# Designing an antibody Fv against a DUF1871 family protein

Target, a DUF1871 family protein from Staphylococcaceae: MAEMEKNEVNIALYQLLADWNPMHFEDKTMGDAEVYEMMDAVHQIDDVNELARKFQSIFQYSFEEKLAIEDCQKKANEALSLEGTCGL

Starting Fv, numbered sequentially along each chain: VH: EVQLVQSGAEVKKPGASVKVSCKASGYTFTSFIMHWVRQAPGQGLEWIGGITPKISEAKYRQKFQGRVTMTADTSTSTVYMELSSLRSEDTAVYYCARRGDVSGYLGGWGALAVWGQGTLVTVSS VL: DVQVTQSPSSLSASVGDRVTITCRSSQSVSDDDGYNGLSWYLHKPGKAPQLLIYEVSNLDSGVPDRFSGSGSGTDFTLTISSLQPEDFATYYCMQSLGMIRTFGQGTKVEIK

A model of the two together, with the target as the first chain:
Amino acid sequence: MAEMEKNEVNIALYQLLADWNPMHFEDKTMGDAEVYEMMDAVHQIDDVNELARKFQSIFQYSFEEKLAIEDCQKKANEALSLEGTCGL
Amino acid sequence: EVQLVQSGAEVKKPGASVKVSCKASGYTFTSFIMHWVRQAPGQGLEWIGGITPKISEAKYRQKFQGRVTMTADTSTSTVYMELSSLRSEDTAVYYCARRGDVSGYLGGWGALAVWGQGTLVTVSS
Amino acid sequence: DVQVTQSPSSLSASVGDRVTITCRSSQSVSDDDGYNGLSWYLHKPGKAPQLLIYEVSNLDSGVPDRFSGSGSGTDFTLTISSLQPEDFATYYCMQSLGMIRTFGQGTKVEIK
């Protein structure tokens, strides 16, 4: 079974997190700094609940918006699953 | 030392516009939203809106939508609030404010801990 | 929009009195993590508002410990245990729901 290469995983990860757009920006690139912070967190944190809290804190710090923890958990699980295809 | 220094008092006629400035110092300007709050004579505090300087994106309370514009100049660490189509009920002291940075990494989001000195805008015939 | 209502609108008190002000929100602001963006402010004419309490019950730096905050859900309380001459002012609660801030209408504390 073919596995995604690391740069393909990072491209897919960027697309996943940018498409999430929890702030509902008309221009999704307005959240790029936060997307890159989330990508870095995905590479450093392998616990879904810890990662979800990190996603929540990233947006709270930048935009003073508290994302629902359930939404952050869903996205974190998707991101960790995507990263895991690189290491299978 | 964190400071927010606002422009001086303004006297305007109905129908005009006013642009109030808020110059920030003592912190990383692009890391914090700048909020604007006003108090008309005999009234309570009223949140107008806020701007995220990093992306030059603002959000306004619905009653001000269409009359208020907030902009940021990162080269001077200054936020501007412009209110157009002025009416007598827009007479107020206008404040800029920033959230606190308590609780370490996450900061004290939600609370407005740092305030400018206020700018009186008087709208009269 | 969330509505925030304070009670009472005004009160008269003497130095040394215990003062209690309530704040009610039309929507619950507490979450399962215990985080809550409800804050309290003191405001005097001619001066900028001053933060007293953040996150329901935490004193801002330099605020005397005669001030305390409590509450959860939709109901919150500011207490001044022994009113001092400098405490005669208007007090506001503020609810943050994301970036949007909503102030209560204020409670004026006057000398009796």
């Amino acid at each position: 079974m073919a596995e995604m290469e690391k740069n393909e995983v990072n491209i897919a990860l960027y697309q996943l997190l940018a498409d999430w757009n929890p702030m509902h920006f008309e221009d999704k690139t307005m959240g790029d700094a936060e997307v890159y912070e989330m990508m870095d967190a995905v590479h450093q944190i392998d616990d879904v609940n810890e990662l979800a809290r990190k996603f929540q804190s990233i947006f709270q710090y930048s935009f003073e918006e508290k994302l629902a923890i359930e939404d952050c958990q869903k996205k974190a699980n998707e991101a960790l699953s995507l990263e895991g295809t690189c290491g299978l | 030392e964190v400071q927010l220094v606002q422009s001086g008092a303004e006297v305007k006629k109905p129908g005009a516009s006013v642009k109030v400035s808020c110059k920030a110092s003592g912190y990383t300007f692009t890391s914090f939203i700048m909020h604007w709050v006003r108090q008309a004579p005999g009234q309570g505090l009223e949140w107008i809106g806020g701007i995220t300087p990093k992306i030059s994106e603002a959000k306004y309370r619905q009653k001000f939508q269409g009359r208020v514009t907030m902009t940021a100049d990162t080269s001077t660490s200054t936020v501007y609030m412009e209110l157009s189509s002025l009416r007598s009920e827009d007479t107020a002291v206008y404040y800029c404010a920033r959230r606190g940075d308590v609780s370490g990494y996450l900061g004290g989001w939600g609370a407005l801990a740092v305030w400018g000195q206020g700018t009186l805008v008087t709208v009269s015939s | 929009d969330v509505q925030v209502t304070q009670s009472p609108s005004s009160l008269s008190a003497s130095v040394g009195d215990r003062v209690t002000i309530t704040c009610r929100s039309s929507q619950s602001v507490s979450d399962d993590d215990g985080y809550n963006g409800l804050s309290w402010y003191l405001h005097k004419p001619g001066k900028a508002p001053q933060l007293l309490i953040y996150e329901v019950s935490n004193l801002d730096s330099g605020v005397p410990d005669r001030f305390s905050g409590s509450g959860s859900g939709t109901d919150f309380t500011l207490t001044i245990s022994s009113l001092q001459p400098e405490d005669f002012a208007t007090y506001y609660c503020m609810q943050s729901l994301g970036m949007i801030r909503t102030f209560g209408q204020g409670t004026k504390v006057e000398i009796k």

All structures and outcomes below were predicted by computation, and none was tested experimentally.

## Round 1: heavy-chain Leu106 to Ser and Trp109 to Ala

Changing heavy-chain Leu106 to Ser and Trp109 to Ala left the Fv a weaker predicted binder. In CDR-H3, Leu106 had lacked a steady contact, and serine only grazed target Ser57 and Gln60. Ala109 still met target Gln60, but offered much less surface than tryptophan, a possible cost. Light-chain Met99 also lost its backbone hydrogen bond to target Glu65. The starting design remained the parent.

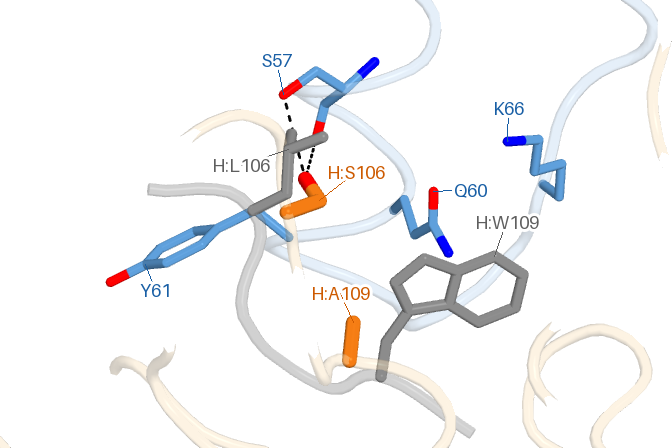
Heavy-chain Trp109 to Ala and Leu106 to Ser near target Ser57 and Gln60, with old side chains gray, new ones orange and target residues blue. The close-ups each come from a single predicted structure, whose polar contacts are dashed; the text goes by what most predictions agree on, which may be fewer bonds.

## Round 2: light-chain Tyr35 to Asp and Gly98 to His

The variant with light-chain Tyr35 to Asp and Gly98 to His showed better predicted binding and became the parent. Both old residues had merely brushed the target. Asp35 in CDR-L1 formed a salt bridge with target Lys66, while His98 in CDR-L3 lay against target Glu65 and hydrogen-bonded to it. Light-chain Leu97 gained a backbone hydrogen bond with Lys66, although heavy-chain Lys59 lost its salt bridge to Glu65. Either replacement could have helped by complementing this charged loop.

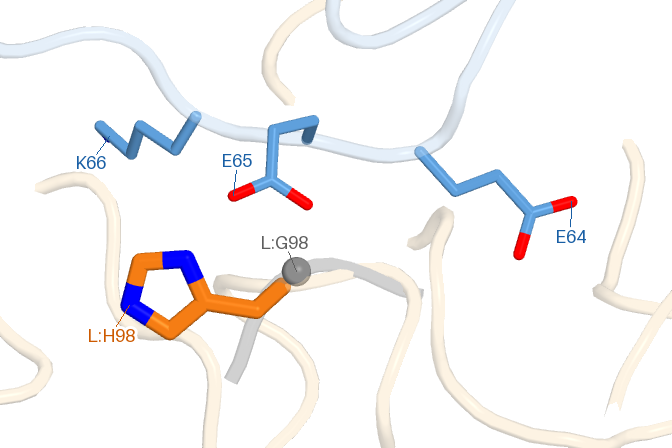
Light-chain Gly98 to His, with target Glu64, Glu65 and Lys66.

## Round 3: heavy-chain Arg99 to Lys and Leu106 to Tyr

With heavy-chain Arg99 to Lys and Leu106 to Tyr, the Fv was predicted to rank below the parent. Arg99 in CDR-H3 had rested against target Tyr61 and formed a salt bridge with target Glu64. Lysine kept only the packing against Glu64, suggesting that arginine's reach and shape mattered beyond its charge. Tyr106 found no steady partner, and the pair was dropped.

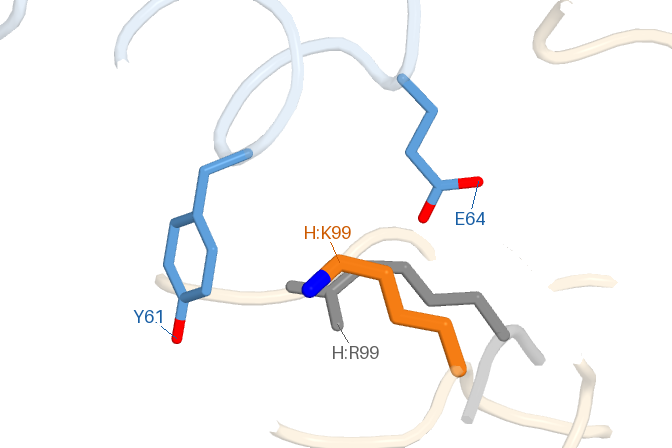
Heavy-chain Arg99 to Lys, with target Tyr61 and Glu64.

## Round 4: light-chain Asp35 to Thr and Leu97 to Asp

Light-chain Asp35 to Thr and Leu97 to Asp left a far weaker predicted binder, so the parent stood. The variant could not be placed reliably on the target. Both old residues had engaged target Lys66, Asp35 by charge and Leu97 by packing and a backbone hydrogen bond, so disruption around that lysine was a plausible cause.

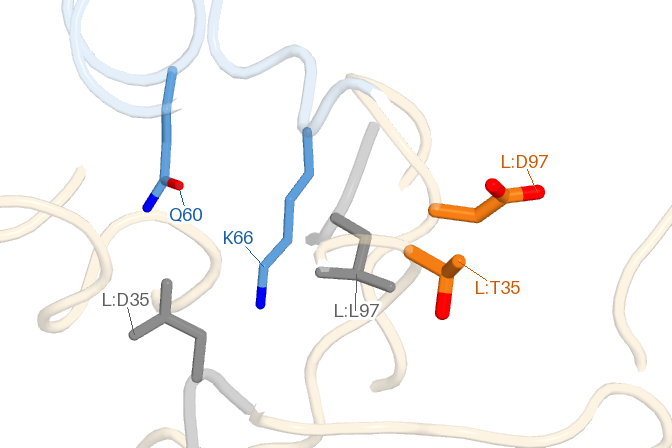
Light-chain Leu97 to Asp and Asp35 to Thr, with target Gln60 and Lys66.

## Round 5: light-chain Asp31 to Ile and Leu97 to His

The variant with light-chain Asp31 to Ile and Leu97 to His showed poorer predicted binding and was set aside. Ile31 lay against target Lys66 and Ala68 but could not reproduce aspartate's salt bridge to the lysine. His97 lost leucine's packing and backbone bond with Lys66, and light-chain Met99 lost its backbone bond with target Glu64. Nonpolar contact apparently did not repay these losses.

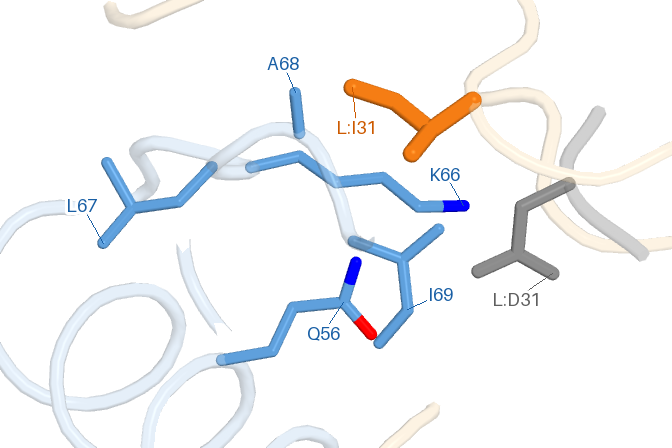
Light-chain Asp31 to Ile, with target Lys66, Ala68 and their neighbors.

## Round 6: heavy-chain Leu106 to Gln and light-chain Asp32 to Ser

With heavy-chain Leu106 to Gln and light-chain Asp32 to Ser, the Fv was predicted to rank above the parent, and both were carried forward. Ser32 hydrogen-bonded to target Arg53, whereas aspartate had held no steady contact. Leu106 had skimmed target Arg53 and Gln56, and glutamine made no lasting contact. The new bond offered one explanation, but the two effects were not separated.

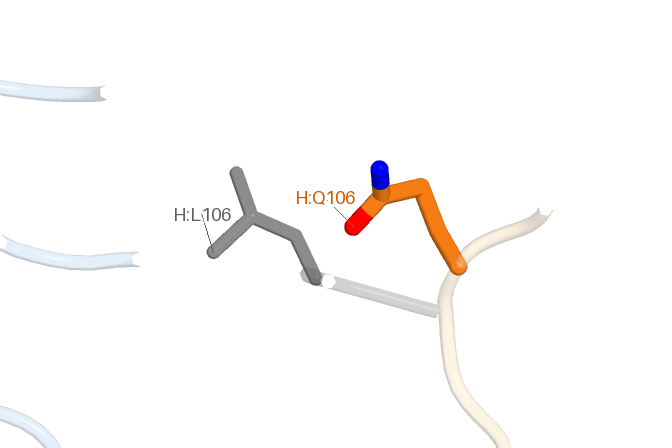
Heavy-chain Leu106 to Gln, with the old binder laid onto the new pose and no target residue near enough to draw.

## Round 7: heavy-chain Arg99 to Tyr

Heavy-chain Arg99 to Tyr left a far weaker predicted binder and was rejected. Arginine had formed a salt bridge with target Glu64 and a hydrogen bond to the backbone of target Tyr61. No dependable complex emerged with tyrosine. This single replacement isolated the position's importance, probably because a neutral ring could not replace a long, charged hydrogen-bond donor.

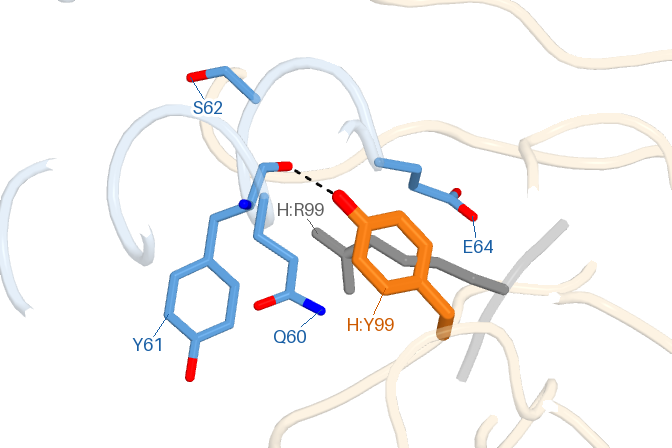
Heavy-chain Arg99 to Tyr, with target Gln60, Tyr61, Ser62 and Glu64.

## Round 8: heavy-chain Thr52 to Ile

The heavy-chain Thr52 to Ile variant showed better predicted binding and became the parent. Threonine in CDR-H2 had touched target Phe63, and isoleucine reached target Phe25 as well. A larger, wholly nonpolar side chain probably suited these aromatic rings. Heavy-chain Lys59 gained a hydrogen bond to the backbone of target Met23, while heavy-chain Arg99 lost its bond to target Tyr61.

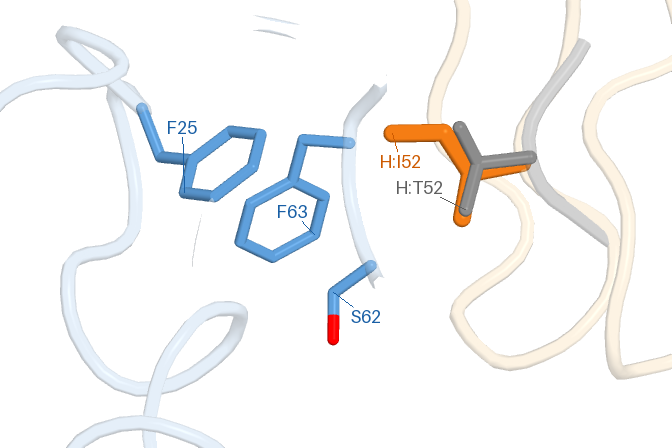
Heavy-chain Thr52 to Ile, with target Phe25, Ser62 and Phe63.

## Round 9: heavy-chain Glu57 to Leu and Gly110 to Asn

With heavy-chain Glu57 to Leu and Gly110 to Asn, the Fv was predicted to rank below the parent, which was kept. Asn110 packed against target Glu64 and bonded to its backbone, where glycine had hardly reached. However, Leu57 kept glutamate's contact with target Phe25 but not Met30, and the Phe25 and Met23 contacts gained in round 8 disappeared. Losses along CDR-H2 may have outweighed the gains.

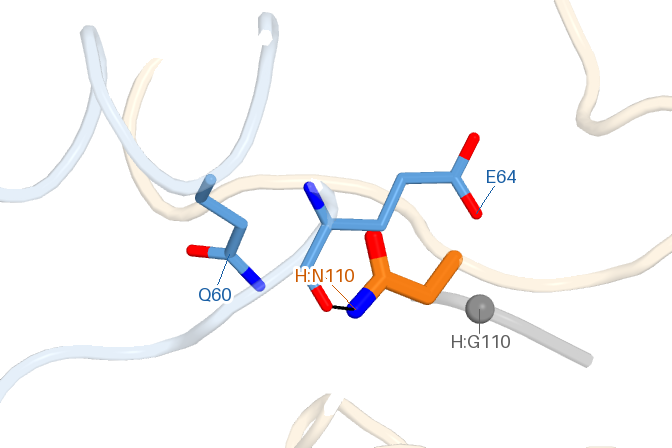
Heavy-chain Gly110 to Asn, with target Gln60 and Glu64.

## Round 10: heavy-chain Ile33 to Val and Ile52 to Thr

Heavy-chain Ile33 to Val and Ile52 to Thr left a weaker predicted binder, and both isoleucines stayed. Val33 in CDR-H1 preserved the packing against target Phe63 and Glu64, but Thr52 no longer reached target Phe25. Undoing round 8 could have accounted for the decline, so valine's own effect remained unclear.

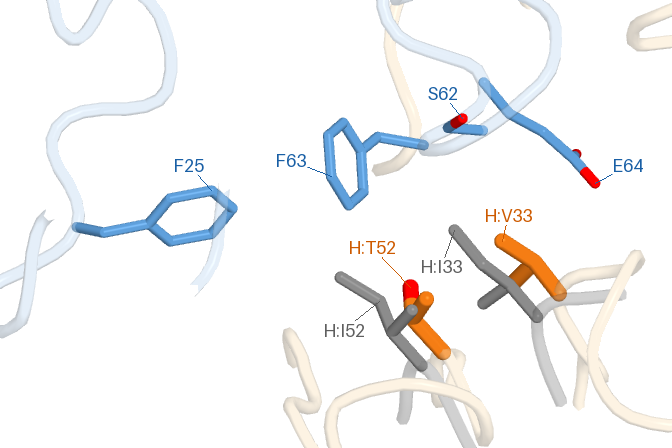
Heavy-chain Ile33 to Val and Ile52 to Thr, with target Phe25, Phe63 and Glu64.

## Round 11: heavy-chain Tyr105 to Asn and light-chain Ser32 to Gly

The variant with heavy-chain Tyr105 to Asn and light-chain Ser32 to Gly showed essentially unchanged predicted binding and was not adopted. Neither residue at 105 engaged the target steadily. Ser32 by now only grazed target Ile69 and no longer bonded to target Arg53, so glycine apparently removed little of value.

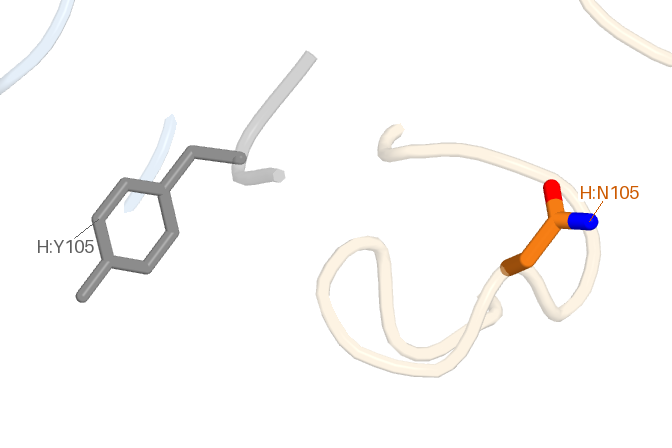
Heavy-chain Tyr105 to Asn, with the old binder laid onto the new pose and no target residue near enough to draw.

## Round 12: heavy-chain Ile33 to Val and light-chain His98 to Gly

With heavy-chain Ile33 to Val and light-chain His98 to Gly, the Fv was predicted to rank far below the parent and was discarded. Valine again kept isoleucine's partners. Glycine gave up histidine's hydrogen bond and packing with target Glu65, and the backbone bond between light-chain Leu97 and target Lys66 vanished. These losses pointed toward His98, although valine could have contributed.

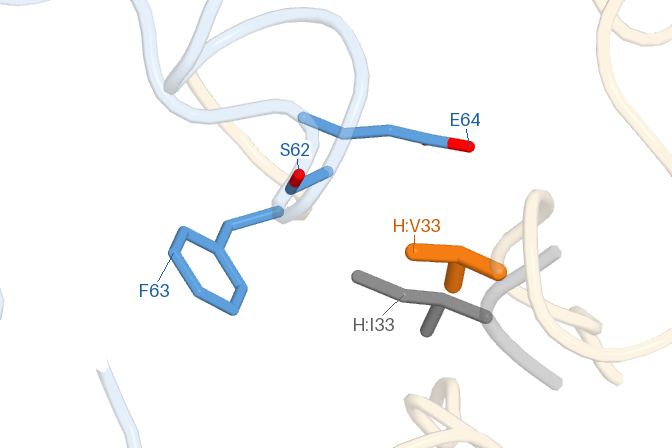
Heavy-chain Ile33 to Val, with target Ser62, Phe63 and Glu64.

## Round 13: light-chain Asp33 to Leu

Light-chain Asp33 to Leu left the Fv about as good a predicted binder, and the parent was retained. Aspartate had made only glancing contact with target Arg53 and Gln56 in the parent, whereas leucine settled against Arg53 and target Ile69. The extra packing brought no evident benefit, suggesting a tolerant position.

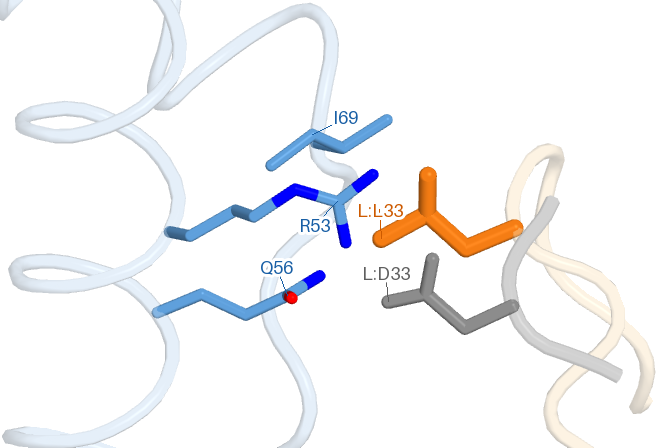
Light-chain Asp33 to Leu, with target Arg53, Gln56 and Ile69.

## Round 14: heavy-chain Ile33 to Ala and Trp109 to Asn

The variant with heavy-chain Ile33 to Ala and Trp109 to Asn showed much poorer predicted binding and was dropped. Ala33 still touched target Glu64 but lost Phe63, while Asn109 scarcely reached tryptophan's partner, target Gln60. Heavy-chain Ile52 also lost target Phe25. Shrinking both side chains probably removed too much packing surface.

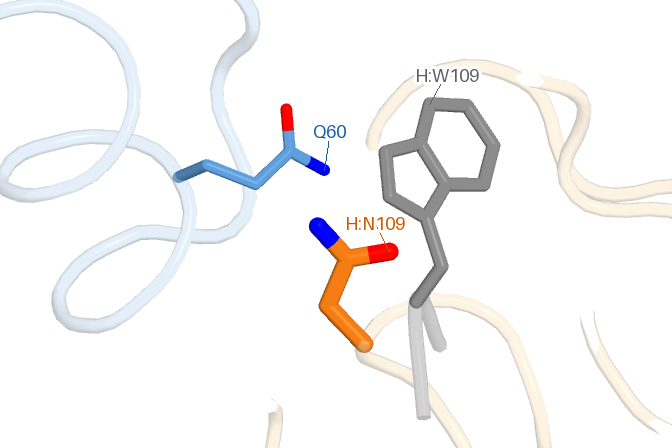
Heavy-chain Trp109 to Asn near target Gln60, with the old binder laid onto the new pose.

## Round 15: heavy-chain Ile33 to Pro and light-chain His98 to Asp

With heavy-chain Ile33 to Pro and light-chain His98 to Asp, the Fv was predicted to rank far below the parent, and neither was kept. Proline lost the contact with target Phe63. Asp98 bonded to the backbone of target Lys66 but abandoned Glu65, plausibly because like charges repel. Either loss could have driven the decline.

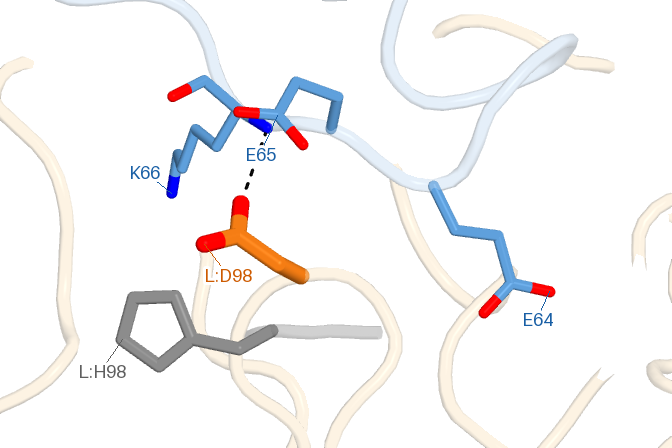
Light-chain His98 to Asp near target Glu64, Glu65 and Lys66, with the old binder laid onto the new pose.

## Round 16: heavy-chain Ser31 to Leu and Arg99 to Asn

Heavy-chain Ser31 to Leu and Arg99 to Asn left a far weaker predicted binder, so the parent stood. The variant's placement was too uncertain to assign contacts. Ser31 had held no steady partner, making the loss of arginine's salt bridge to target Glu64 the likelier cause, consistent with round 7.

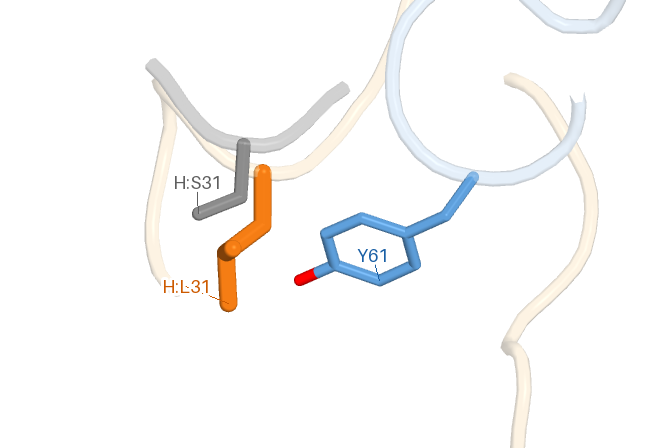
Heavy-chain Ser31 to Leu near target Tyr61, with the variant laid onto the parent's pose.

## Round 17: heavy-chain Ser31 to Trp and light-chain Met99 to Tyr

The variant with heavy-chain Ser31 to Trp and light-chain Met99 to Tyr showed poorer predicted binding and was set aside. Trp31 brushed target Tyr61 from a previously idle position. Tyr99 retained methionine's backbone hydrogen bonds to target Glu64 and Glu65 and added packing against target Met23. These contacts did not explain the decline.

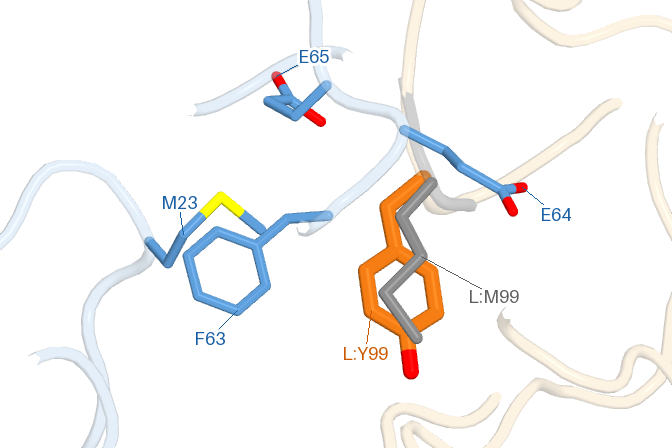
Light-chain Met99 to Tyr, with target Met23, Phe63, Glu64 and Glu65.

## Round 18: heavy-chain Ile33 to Asn and Trp109 to Glu

With heavy-chain Ile33 to Asn and Trp109 to Glu, the Fv was predicted to rank far below the parent and was rejected. Asn33 hydrogen-bonded to target Glu64 and the backbone of target Ser62 but lost Phe63. Glu109 gave up firm packing against target Gln60 and brought negative charge near Glu64. New polar bonds apparently could not replace the lost packing.

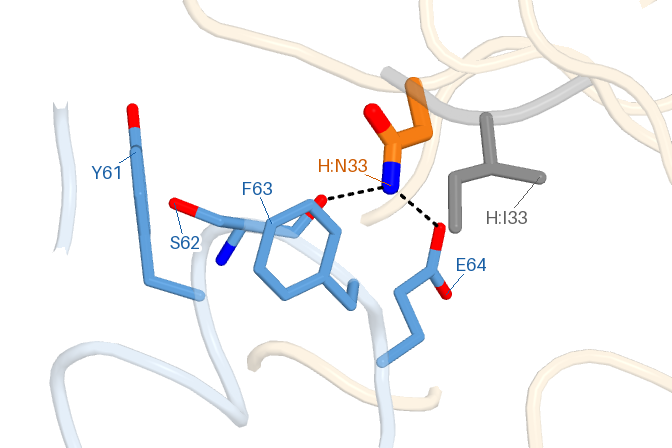
Heavy-chain Ile33 to Asn, with target Tyr61, Ser62, Phe63 and Glu64.

## The final design and what the target favored

The best design came from round 8. It carried heavy-chain Thr52 to Ile and Leu106 to Gln, with light-chain Asp32 to Ser, Tyr35 to Asp and Gly98 to His. Its predicted binding was far better than the starting design's, and its interface was modelled with confidence.

Final sequence: VH: EVQLVQSGAEVKKPGASVKVSCKASGYTFTSFIMHWVRQAPGQGLEWIGGIIPKISEAKYRQKFQGRVTMTADTSTSTVYMELSSLRSEDTAVYYCARRGDVSGYQGGWGALAVWGQGTLVTVSS VL: DVQVTQSPSSLSASVGDRVTITCRSSQSVSDSDGDNGLSWYLHKPGKAPQLLIYEVSNLDSGVPDRFSGSGSGTDFTLTISSLQPEDFATYYCMQSLHMIRTFGQGTKVEIK

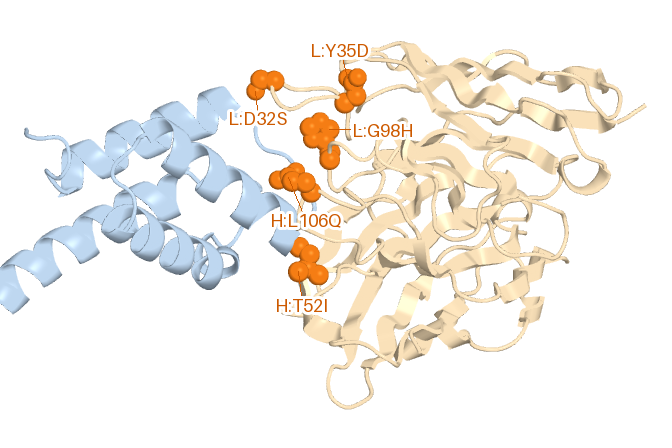
The final complex, with the target pale blue, the binder pale orange and side chains differing from the start as orange spheres.

The predictions favored a binder built around the target loop from Phe63 to Lys66. Target Glu64 was held by salt bridges from heavy-chain Arg99 and light-chain Arg101 and a hydrogen bond from heavy-chain His35. Target Glu65 was suited by light-chain His98, which could both pack and hydrogen-bond, and target Lys66 by an acidic partner, light-chain Asp31. Light-chain Leu97 and Met99 secured the loop through their backbones.

Around target Phe25, Met30 and Phe63, the predictions favored nonpolar bulk from heavy-chain Ile33, Ile52 and Ile55, with further packing from heavy-chain Glu57. Heavy-chain Trp109 covered target Gln60, and heavy-chain Lys54 paired with target Glu34.

The predictions argued most directly against replacing heavy-chain Arg99. On the evidence of paired replacements, they also disfavored smaller or more polar residues at heavy-chain 33 and 109, acids at light-chain 97 and 98, and new contacts gained at the expense of those with the target's charged loop or aromatic patch.